# Minibinder recognition of a Campylobacter AAC(3) family N-acetyltransferase

The target is an AAC(3) family N-acetyltransferase from Campylobacter. Its site combines a hydrophobic helical face, polar loops and strands carrying basic and nonpolar side chains.

Target sequence: MNLVDSFDLATGDFVVLTGNFNRYILEQIRKNKNYDLNTLINDIIQKIGTNGTLMFQTFSWDFCHNLGYDIKNTKSRTGALGNLALKRDDFKRTRHPIYSFAVWGKYQNDLVNLDNKSSFGVASPFEFMHKMNAKMIIVNLDLDNSFTFVHYAEEINKICYRYEKKFTGFYIDEFGQKSMRTYYMFVRNLEQNIITNLAPLHDLFIKFKVMSIKNSGKDEIKIIKLKNAYEIIEDDILSNKARSLHKTSI

Starting 65-residue minibinder: MDKEFLEFLRKNYGEEFLEDLAFEAFGYHNGDDSPEDEDFSFDNYEYEPYFDDEDELRFTRRRKK

Co-folded model of the target and the binder:
Amino acid sequence: MNLVDSFDLATGDFVVLTGNFNRYILEQIRKNKNYDLNTLINDIIQKIGTNGTLMFQTFSWDFCHNLGYDIKNTKSRTGALGNLALKRDDFKRTRHPIYSFAVWGKYQNDLVNLDNKSSFGVASPFEFMHKMNAKMIIVNLDLDNSFTFVHYAEEINKICYRYEKKFTGFYIDEFGQKSMRTYYMFVRNLEQNIITNLAPLHDLFIKFKVMSIKNSGKDEIKIIKLKNAYEIIEDDILSNKARSLHKTSI
Amino acid sequence: MDKEFLEFLRKNYGEEFLEDLAFEAFGYHNGDDSPEDEDFSFDNYEYEPYFDDEDELRFTRRRKK
């Protein structure tokens, strides 16, 4: 049984994939020295079909550090498969220079045409994933290191421990045209010593059956339906002061 | 033996591939995605690959300079 069989994929699925695939990839290479990393992506695409959508988190913070952004060439810092996807002719990258996605399939054009200036809010790919009840699949990572979608719920509900911060820098578009652009990110309030802490949310997701966890050999797979997840997060914000989402560091 | 497999990966998949694996090991981490709190830049570090007792690829990192 290969890893993808554990993803519970069906025709037409809207999938967001992230994770640490190092163990799996190297296991495949040890079995076959000519293993093609595209095999994993192609297997997913075949299972969801042409009416499906596949997204990889391809986030980068170069724009925040005055290094500019090049939609074609700035590498993802959130996974090797996302960087592989960006090299493929059948994937395109969404526009936000910090919180971008590599996208294949039915909703590719809808997603790449989004022009959200804020990181997580209205008209973002995160809102699209919410509305579509996307299936998020997380391999070998905890929520604190993978589940950026939580910040969509925080931004929409205007939580008090984050604020909107402005970043301006050089942007090279898909046609090679360079311009100065301004984007925003909903960042933690550092004066309050806020740390993202999603371990309580993990327990809530299990309790309410929003998340399932299974193993494929040594690989752990979390599967989360994002519209259902949003309802749990929103309730925690409105009724529990977002205590399942953050803590104060000492 | 592990050095031989690392050499094979460099030769047949390239240095960019090993760099991507290091990013995956150290990328989106710490449970805090605020860029203002990130002192970390991948360009400031060297990454040394090794295999642990379970043959899992790990990296140590060391600040350049």
């Amino acid at each position: 049984m290969n890893l993808v069989d554990s993803f519970d994929l069906a025709t037409g699925d809207f999938v967001v994939l992230t994770g640490n695939f190092n163990r799996y990839i190297l296991e495949q290479i040890r079995k076959n020295k000519n293993y093609d990393l595209n095999t994993l992506i192609n297997d997913i695409i075949q299972k969801i079909g042409t009416n499906g959508t596949l997204m990889f988190q391809t986030f980068s913070w170069d724009f925040c550090h005055n290094l500019g952004y090049d939609i074609k060439n700035t590498k993802s810092r959130t996974g090797a498969l996302g960087n592989l996807a960006l090299k493929r002719d059948d994937f395109k990258r969404t526009r936000h220079p910090i919180y971008s996605f590599a996208v294949w399939g039915k909703y590719q054009n809808d997603l790449v045409n989004l022009d959200n200036k804020s990181s997580f809010g209205v008209a973002s790919p995160f809102e699209f994933m919410h509305k579509m009840n996307a299936k998020m699949i997380i391999v070998n990572l905890d929520l604190d290191n993978s589940f950026t979608f939580v910040h969509y719920a925080e931004e929409i509900n205007k939580i008090c421990y984050r604020y909107e911060k402005k970043f301006t820098g050089f942007y090279i578009d898909e046609f090679g045209q360079k311009s100065m652009r301004t984007y925003y990110m909903f960042v933690r309030n550092l004066e309050q010593n806020i740390i993202t802490n999603l371990a309580p949310l993990h327990d809530l997701f299990i309790k309410f059956k929003v998340m399932s966890i299974k193993n494929s050999g040594k690989d752990e797979i979390k599967i989360i339906k994002l519209k259902n997840a949003y309802e749990i997060i929103e309730d925690d914000i409105l009724s529990n002061k977002a205590r399942s989402l953050h803590k104060t560091s000492i | 033996m592990d050095k031989e497999f690392l050499e094979f990966l460099r030769k047949n998949y390239g240095e960019e591939f090993l760099e991507d694996l290091a990013f995956e090991a150290f990328g989106y981490h710490n449970g805090d995605d605020s860029p203002e709190d990130e002192d970390f830049s991948f360009d400031n570090y060297e990454y040394e690959p090794y295999f642990d007792d379970e043959d899992e690829l790990r990296f140590t990192r060391r600040r350049k300079k």

All structures and binding effects described here are predicted computationally rather than measured. Each round modifies the best design so far, called the template.

## The binder's helices and long loop

Round 1 combines F17Y, E24A and E36Y and is predicted to be harmless. Binder Y36 trades a salt bridge to target K165 for packing around target F167, while A24 loses hydrogen bonds to the target backbone and Y17 shifts onto target A80. Gains and losses may cancel, and the template stays.

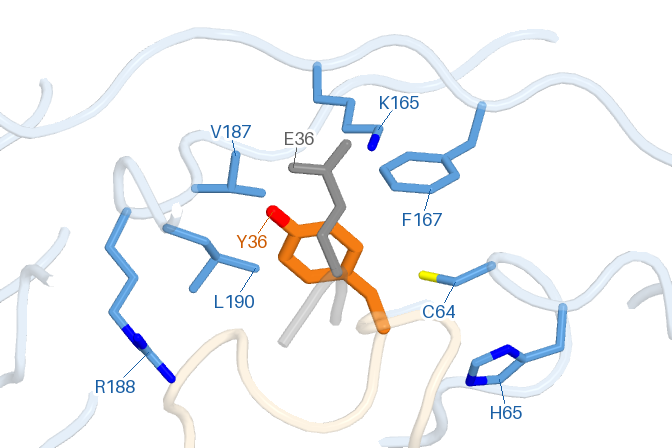
E36Y near target K165 and F167, with the old side chain gray, the new one orange and target residues blue. Throughout, dashed lines are the polar contacts of just the one model drawn; the text goes by what most predictions agree on, which may be fewer bonds.

In round 2, F5I, Y13I, Y28S and D32P leave predicted affinity about the same. Binder I5 loses the target's helical face, and P32 exchanges a salt bridge to target R188 for contact with target W61. New packing, including binder I13 against target L37, may compensate. None is retained.

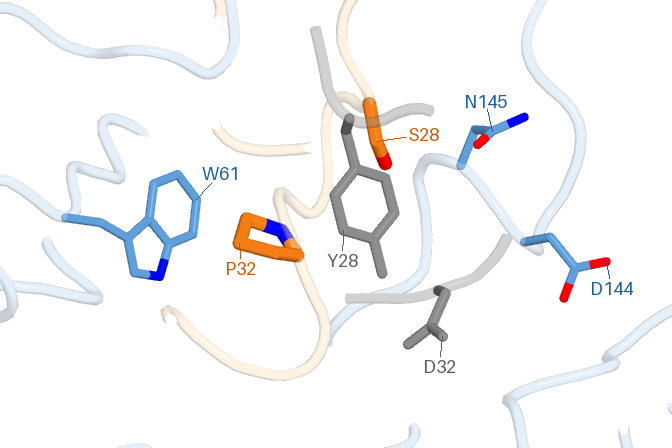
D32P and Y28S near target W61, D144 and N145, with the old binder overlaid on the new pose.

Round 3 introduces E24D, Y28F and S41Y, which are expected to enhance affinity and enter the template. Binder F28 settles against target F59, T78 and S146, where tyrosine made only glancing contact, and binder Y41 reaches target H65. The shorter D24 keeps a hydrogen bond to the backbone of target A80. Added aromatic packing is a plausible cause, although no replacement is isolated.

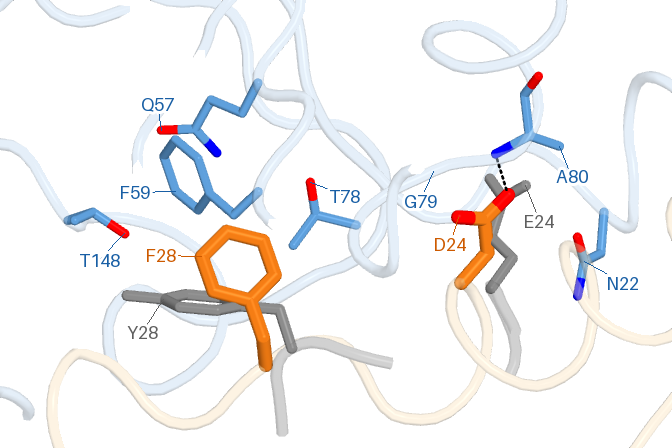
E24D and Y28F among target F59, T78, G79 and A80.

With F5V, Y13A, D24H and E56D in round 4, predicted affinity is lower. The smaller binder V5 and A13 surrender most packing around target L26, I29 and L37. That loss may outweigh the new hydrogen bond from binder H24 to target N22.

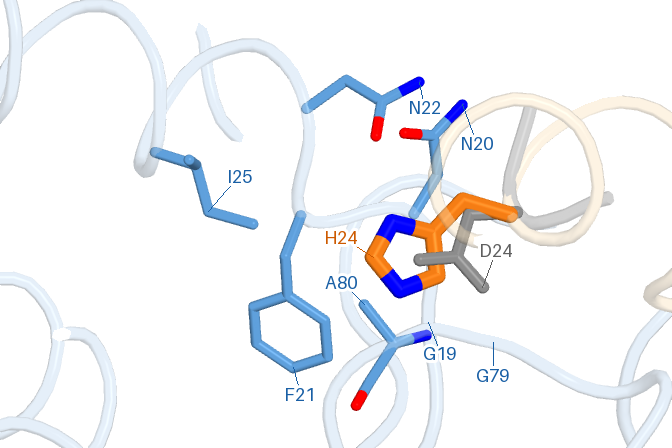
D24H beside target N20, N22 and A80.

Round 5 pairs P35F with E36I and is predicted to improve binding, so both carry forward. Binder position 35 moves from target C64 and F167 to W61, while I36 abandons a salt bridge to cover target C64, F167 and M185, a nonpolar patch suited to isoleucine. Binder H29 also gains hydrogen bonds to target T18 and Q57, suggesting that the loop resettles.

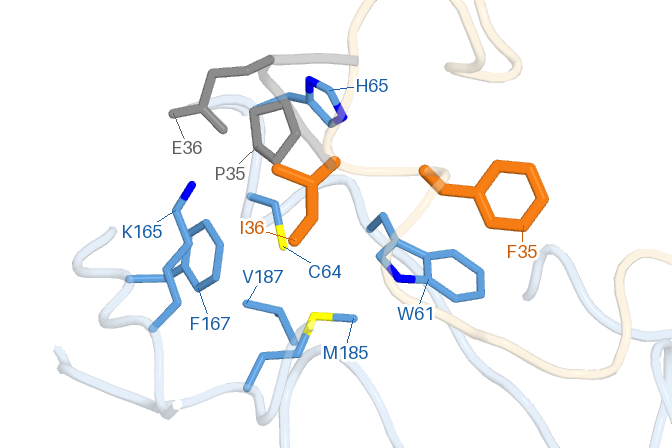
P35F and E36I near target W61, C64, F167 and M185, with the old binder overlaid on the new pose.

Round 6, comprising D24E, F28Y, I36E and Y41F, is computed to be strongly unfavorable. Binder E36 recovers its salt bridge but leaves the nonpolar patch, F41 lacks the hydroxyl that bonded to target D62, and H29 loses hydrogen bonds. New bonds from binder Y28 to target Q57 and T148 apparently cannot compensate.

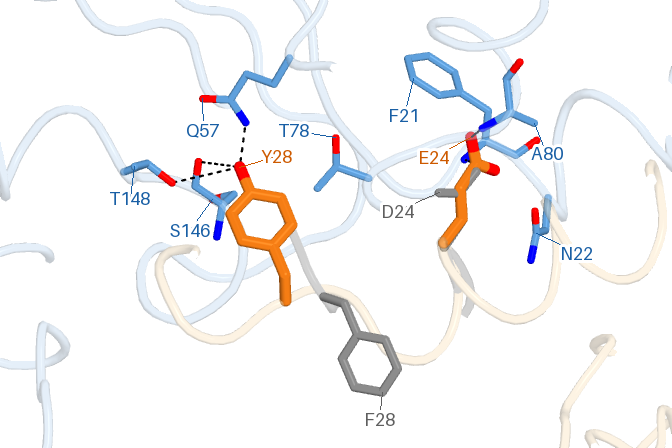
D24E and F28Y with target F21, Q57, A80 and T148.

## Polar contacts at the target's loops

D24N, A25S and E56D in round 7 are predicted to impair binding. Binder N24 and S25 both gain hydrogen bonds to target N22, and D56 preserves the salt bridge to target R23. Binder H29 loses its bond to target Q57, but the contacts offer no clear explanation.

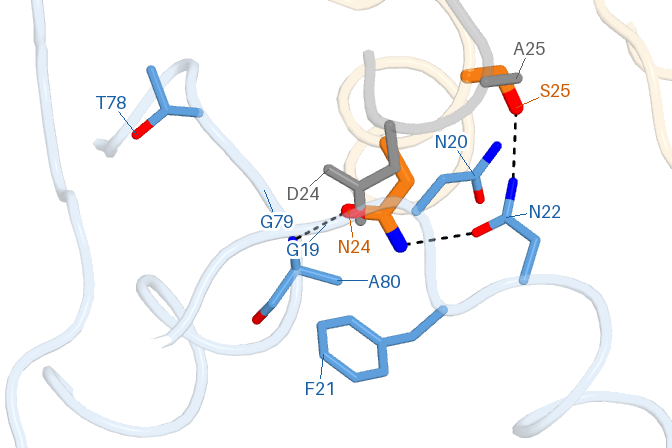
D24N and A25S beside target N20, N22 and A80.

Round 8 brings H29F, Y41D and K65R and is expected to reduce affinity. Phenylalanine lacks the ring nitrogens with which binder H29 bonds to target T18 and the T78 backbone, and it makes little contact. Binder D41 loses target W61, D62 and H65, while position 65 remains outside the interface. Either loss could be responsible.

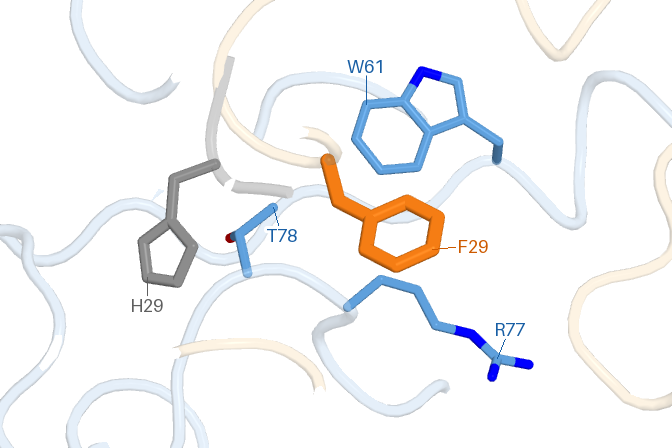
H29F near target W61, R77 and T78, with the old binder overlaid on the new pose.

For round 9, E19K, D20E, F23Y and F42P are predicted to be helpful and join the template. Binder E20 still contacts target A80 and N83, and Y23 still lies against target R77. Salt bridges to target K75 disappear, as does packing by binder position 42. These local changes do not explain the gain, though a new hydrogen bond from binder N30 to target T148 may contribute.

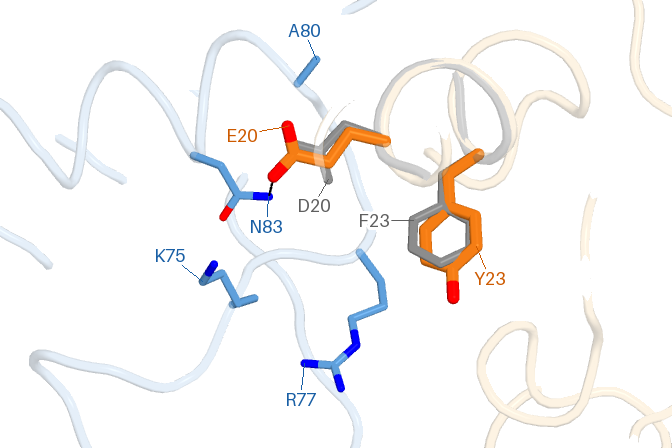
D20E and F23Y with target K75, R77, A80 and N83.

Round 10 tests G27I and E38D, and predicted affinity is lower. Both positions go from marginal to definite contact, I27 with target N145 and D38 with target H65. However, binder N30 and D32 lose hydrogen bonds to target H151, perhaps because the loop needs glycine's flexibility.

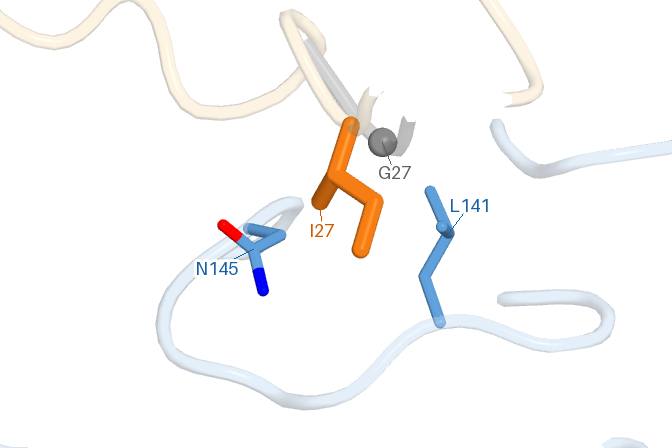
G27I beside target L141 and N145.

The round 11 replacements, D24P and A25R, are predicted to be harmful. Proline cannot reproduce aspartate's hydrogen bond to the backbone of target A80 and may distort the binder's second helix. Binder R25 only grazes target N20, and H29 loses some packing.

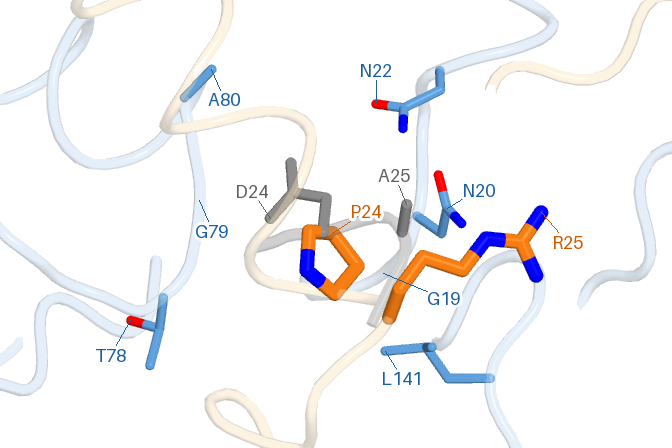
D24P and A25R near target N20, N22 and A80.

## The target's basic residues and helical face

D33W and D43Q are computed to be unfavorable in round 12. They remove salt bridges to target R188 and R77, respectively, and the tryptophan finds little packing in return. Binder Q43 hydrogen-bonds to target D62 and R77, and binder D32 takes over pairing with R188, but this seems insufficient.

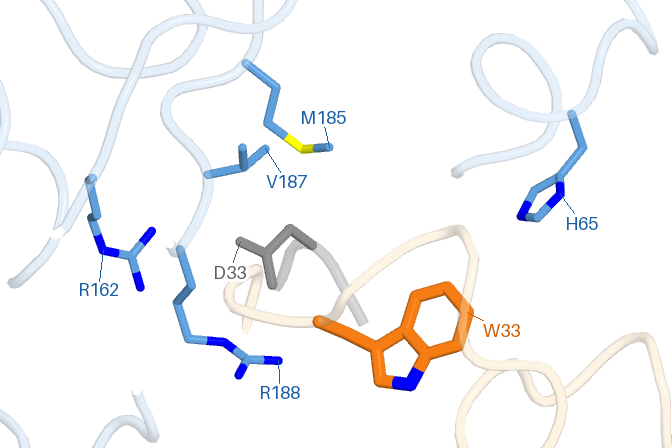
D33W near target R162, V187 and R188.

Round 13 applies F8E, Y13A, L21S and D32E and is expected to reduce affinity sharply. No reliable bound arrangement emerges, so the new contacts are unknown. In the template, binder F8, Y13 and L21 rest on target K33, I29 and N22, respectively, and D32 pairs with target R162. Disturbing these together may undermine docking.

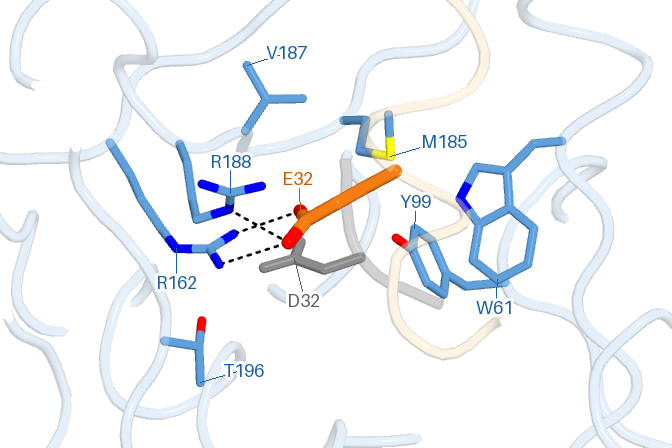
D32E with target W61, Y99, R162 and R188.

After L21S and D24Y in round 14, predicted affinity is much lower. Binder S21 hydrogen-bonds to target N22 but loses leucine's packing, while Y24 bonds to the target backbone at G19 instead of A80. Binder H29 loses its own contacts with G19, suggesting that the bulky ring displaces it.

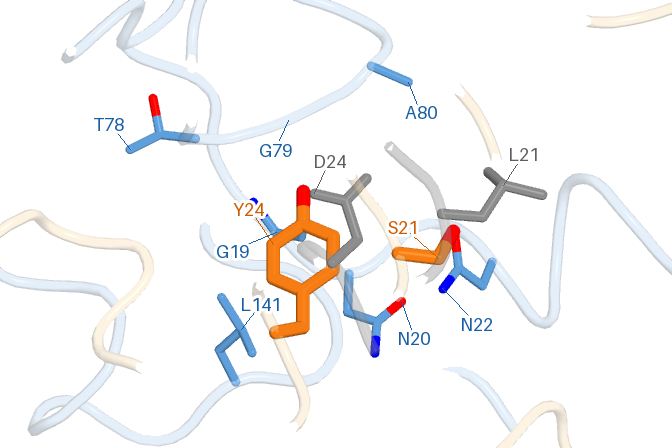
D24Y and L21S among target G19, N20, N22 and L141.

In round 15, L9Y, Y13K, H29Y and E56A are predicted to impair binding severely. Binder Y29 keeps none of histidine's hydrogen bonds, Y9 and K13 cover less of the target's helical face, and A56 cannot pair with target R23. Their shares are unresolved, but the lost network at binder position 29 echoes round 8.

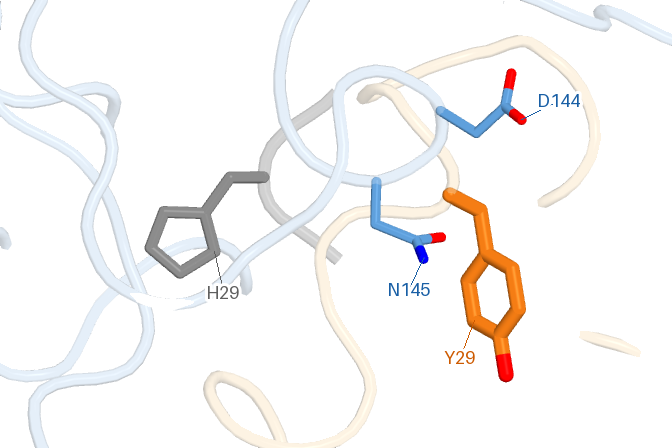
H29Y near target D144 and N145, with the old binder overlaid on the new pose.

Round 16 combines F5Q, D33W and I36H, which are computed to be highly unfavorable. Binder Q5 only skims the helical face, W33 leaves target R188 for W61, and H36 exchanges nonpolar packing for a hydrogen bond to target K165. Several separate anchors probably weaken at once.

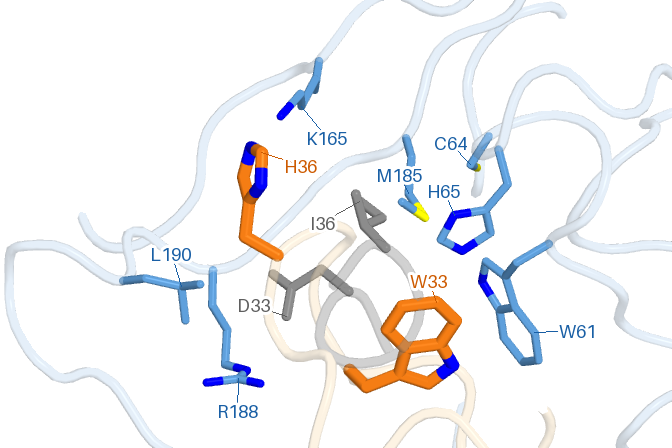
D33W and I36H near target W61, K165, M185 and R188.

## The assembled interface

The best design carries the replacements of rounds 3, 5 and 9. Its predicted affinity is far higher than that of the starting binder, and its interface is modelled with confidence.

Final sequence: MDKEFLEFLRKNYGEEFLKELAYDAFGFHNGDDSFIDEDFYPDNYEYEPYFDDEDELRFTRRRKK

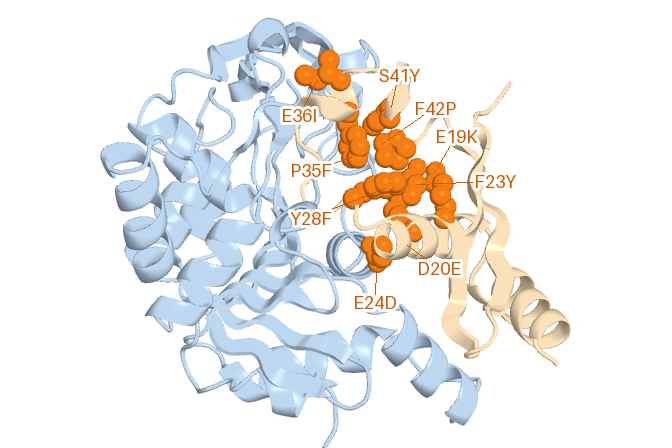
The final complex, with the target pale blue, the binder pale orange and side chains that differ from the start as orange spheres.

The predictions favor large hydrophobic side chains at binder positions 5, 9 and 13, facing target L26, I29 and L37. They also favor isoleucine at binder position 36 against target C64, F167 and M185, and aromatic residues at 35 and 41 beside target W61 and H65.

For polar contacts, the preferred binder has a compact aspartate at 24 bonding to the backbone of target A80, with H29 and N30 forming a network around target T18, T78 and T148. Acidic binder D32, D33, D43 and E56 meet target R162, R188, R77 and R23, respectively.

Because replacements always come in groups, these preferences remain inferences. The predictions argue against stripping several hydrophobic helix contacts together, placing a ring at binder position 24, substituting phenylalanine or tyrosine at 29, or putting tryptophan at 33. They generally favor preserving the loop's hydrogen bonds over adding contacts at their expense.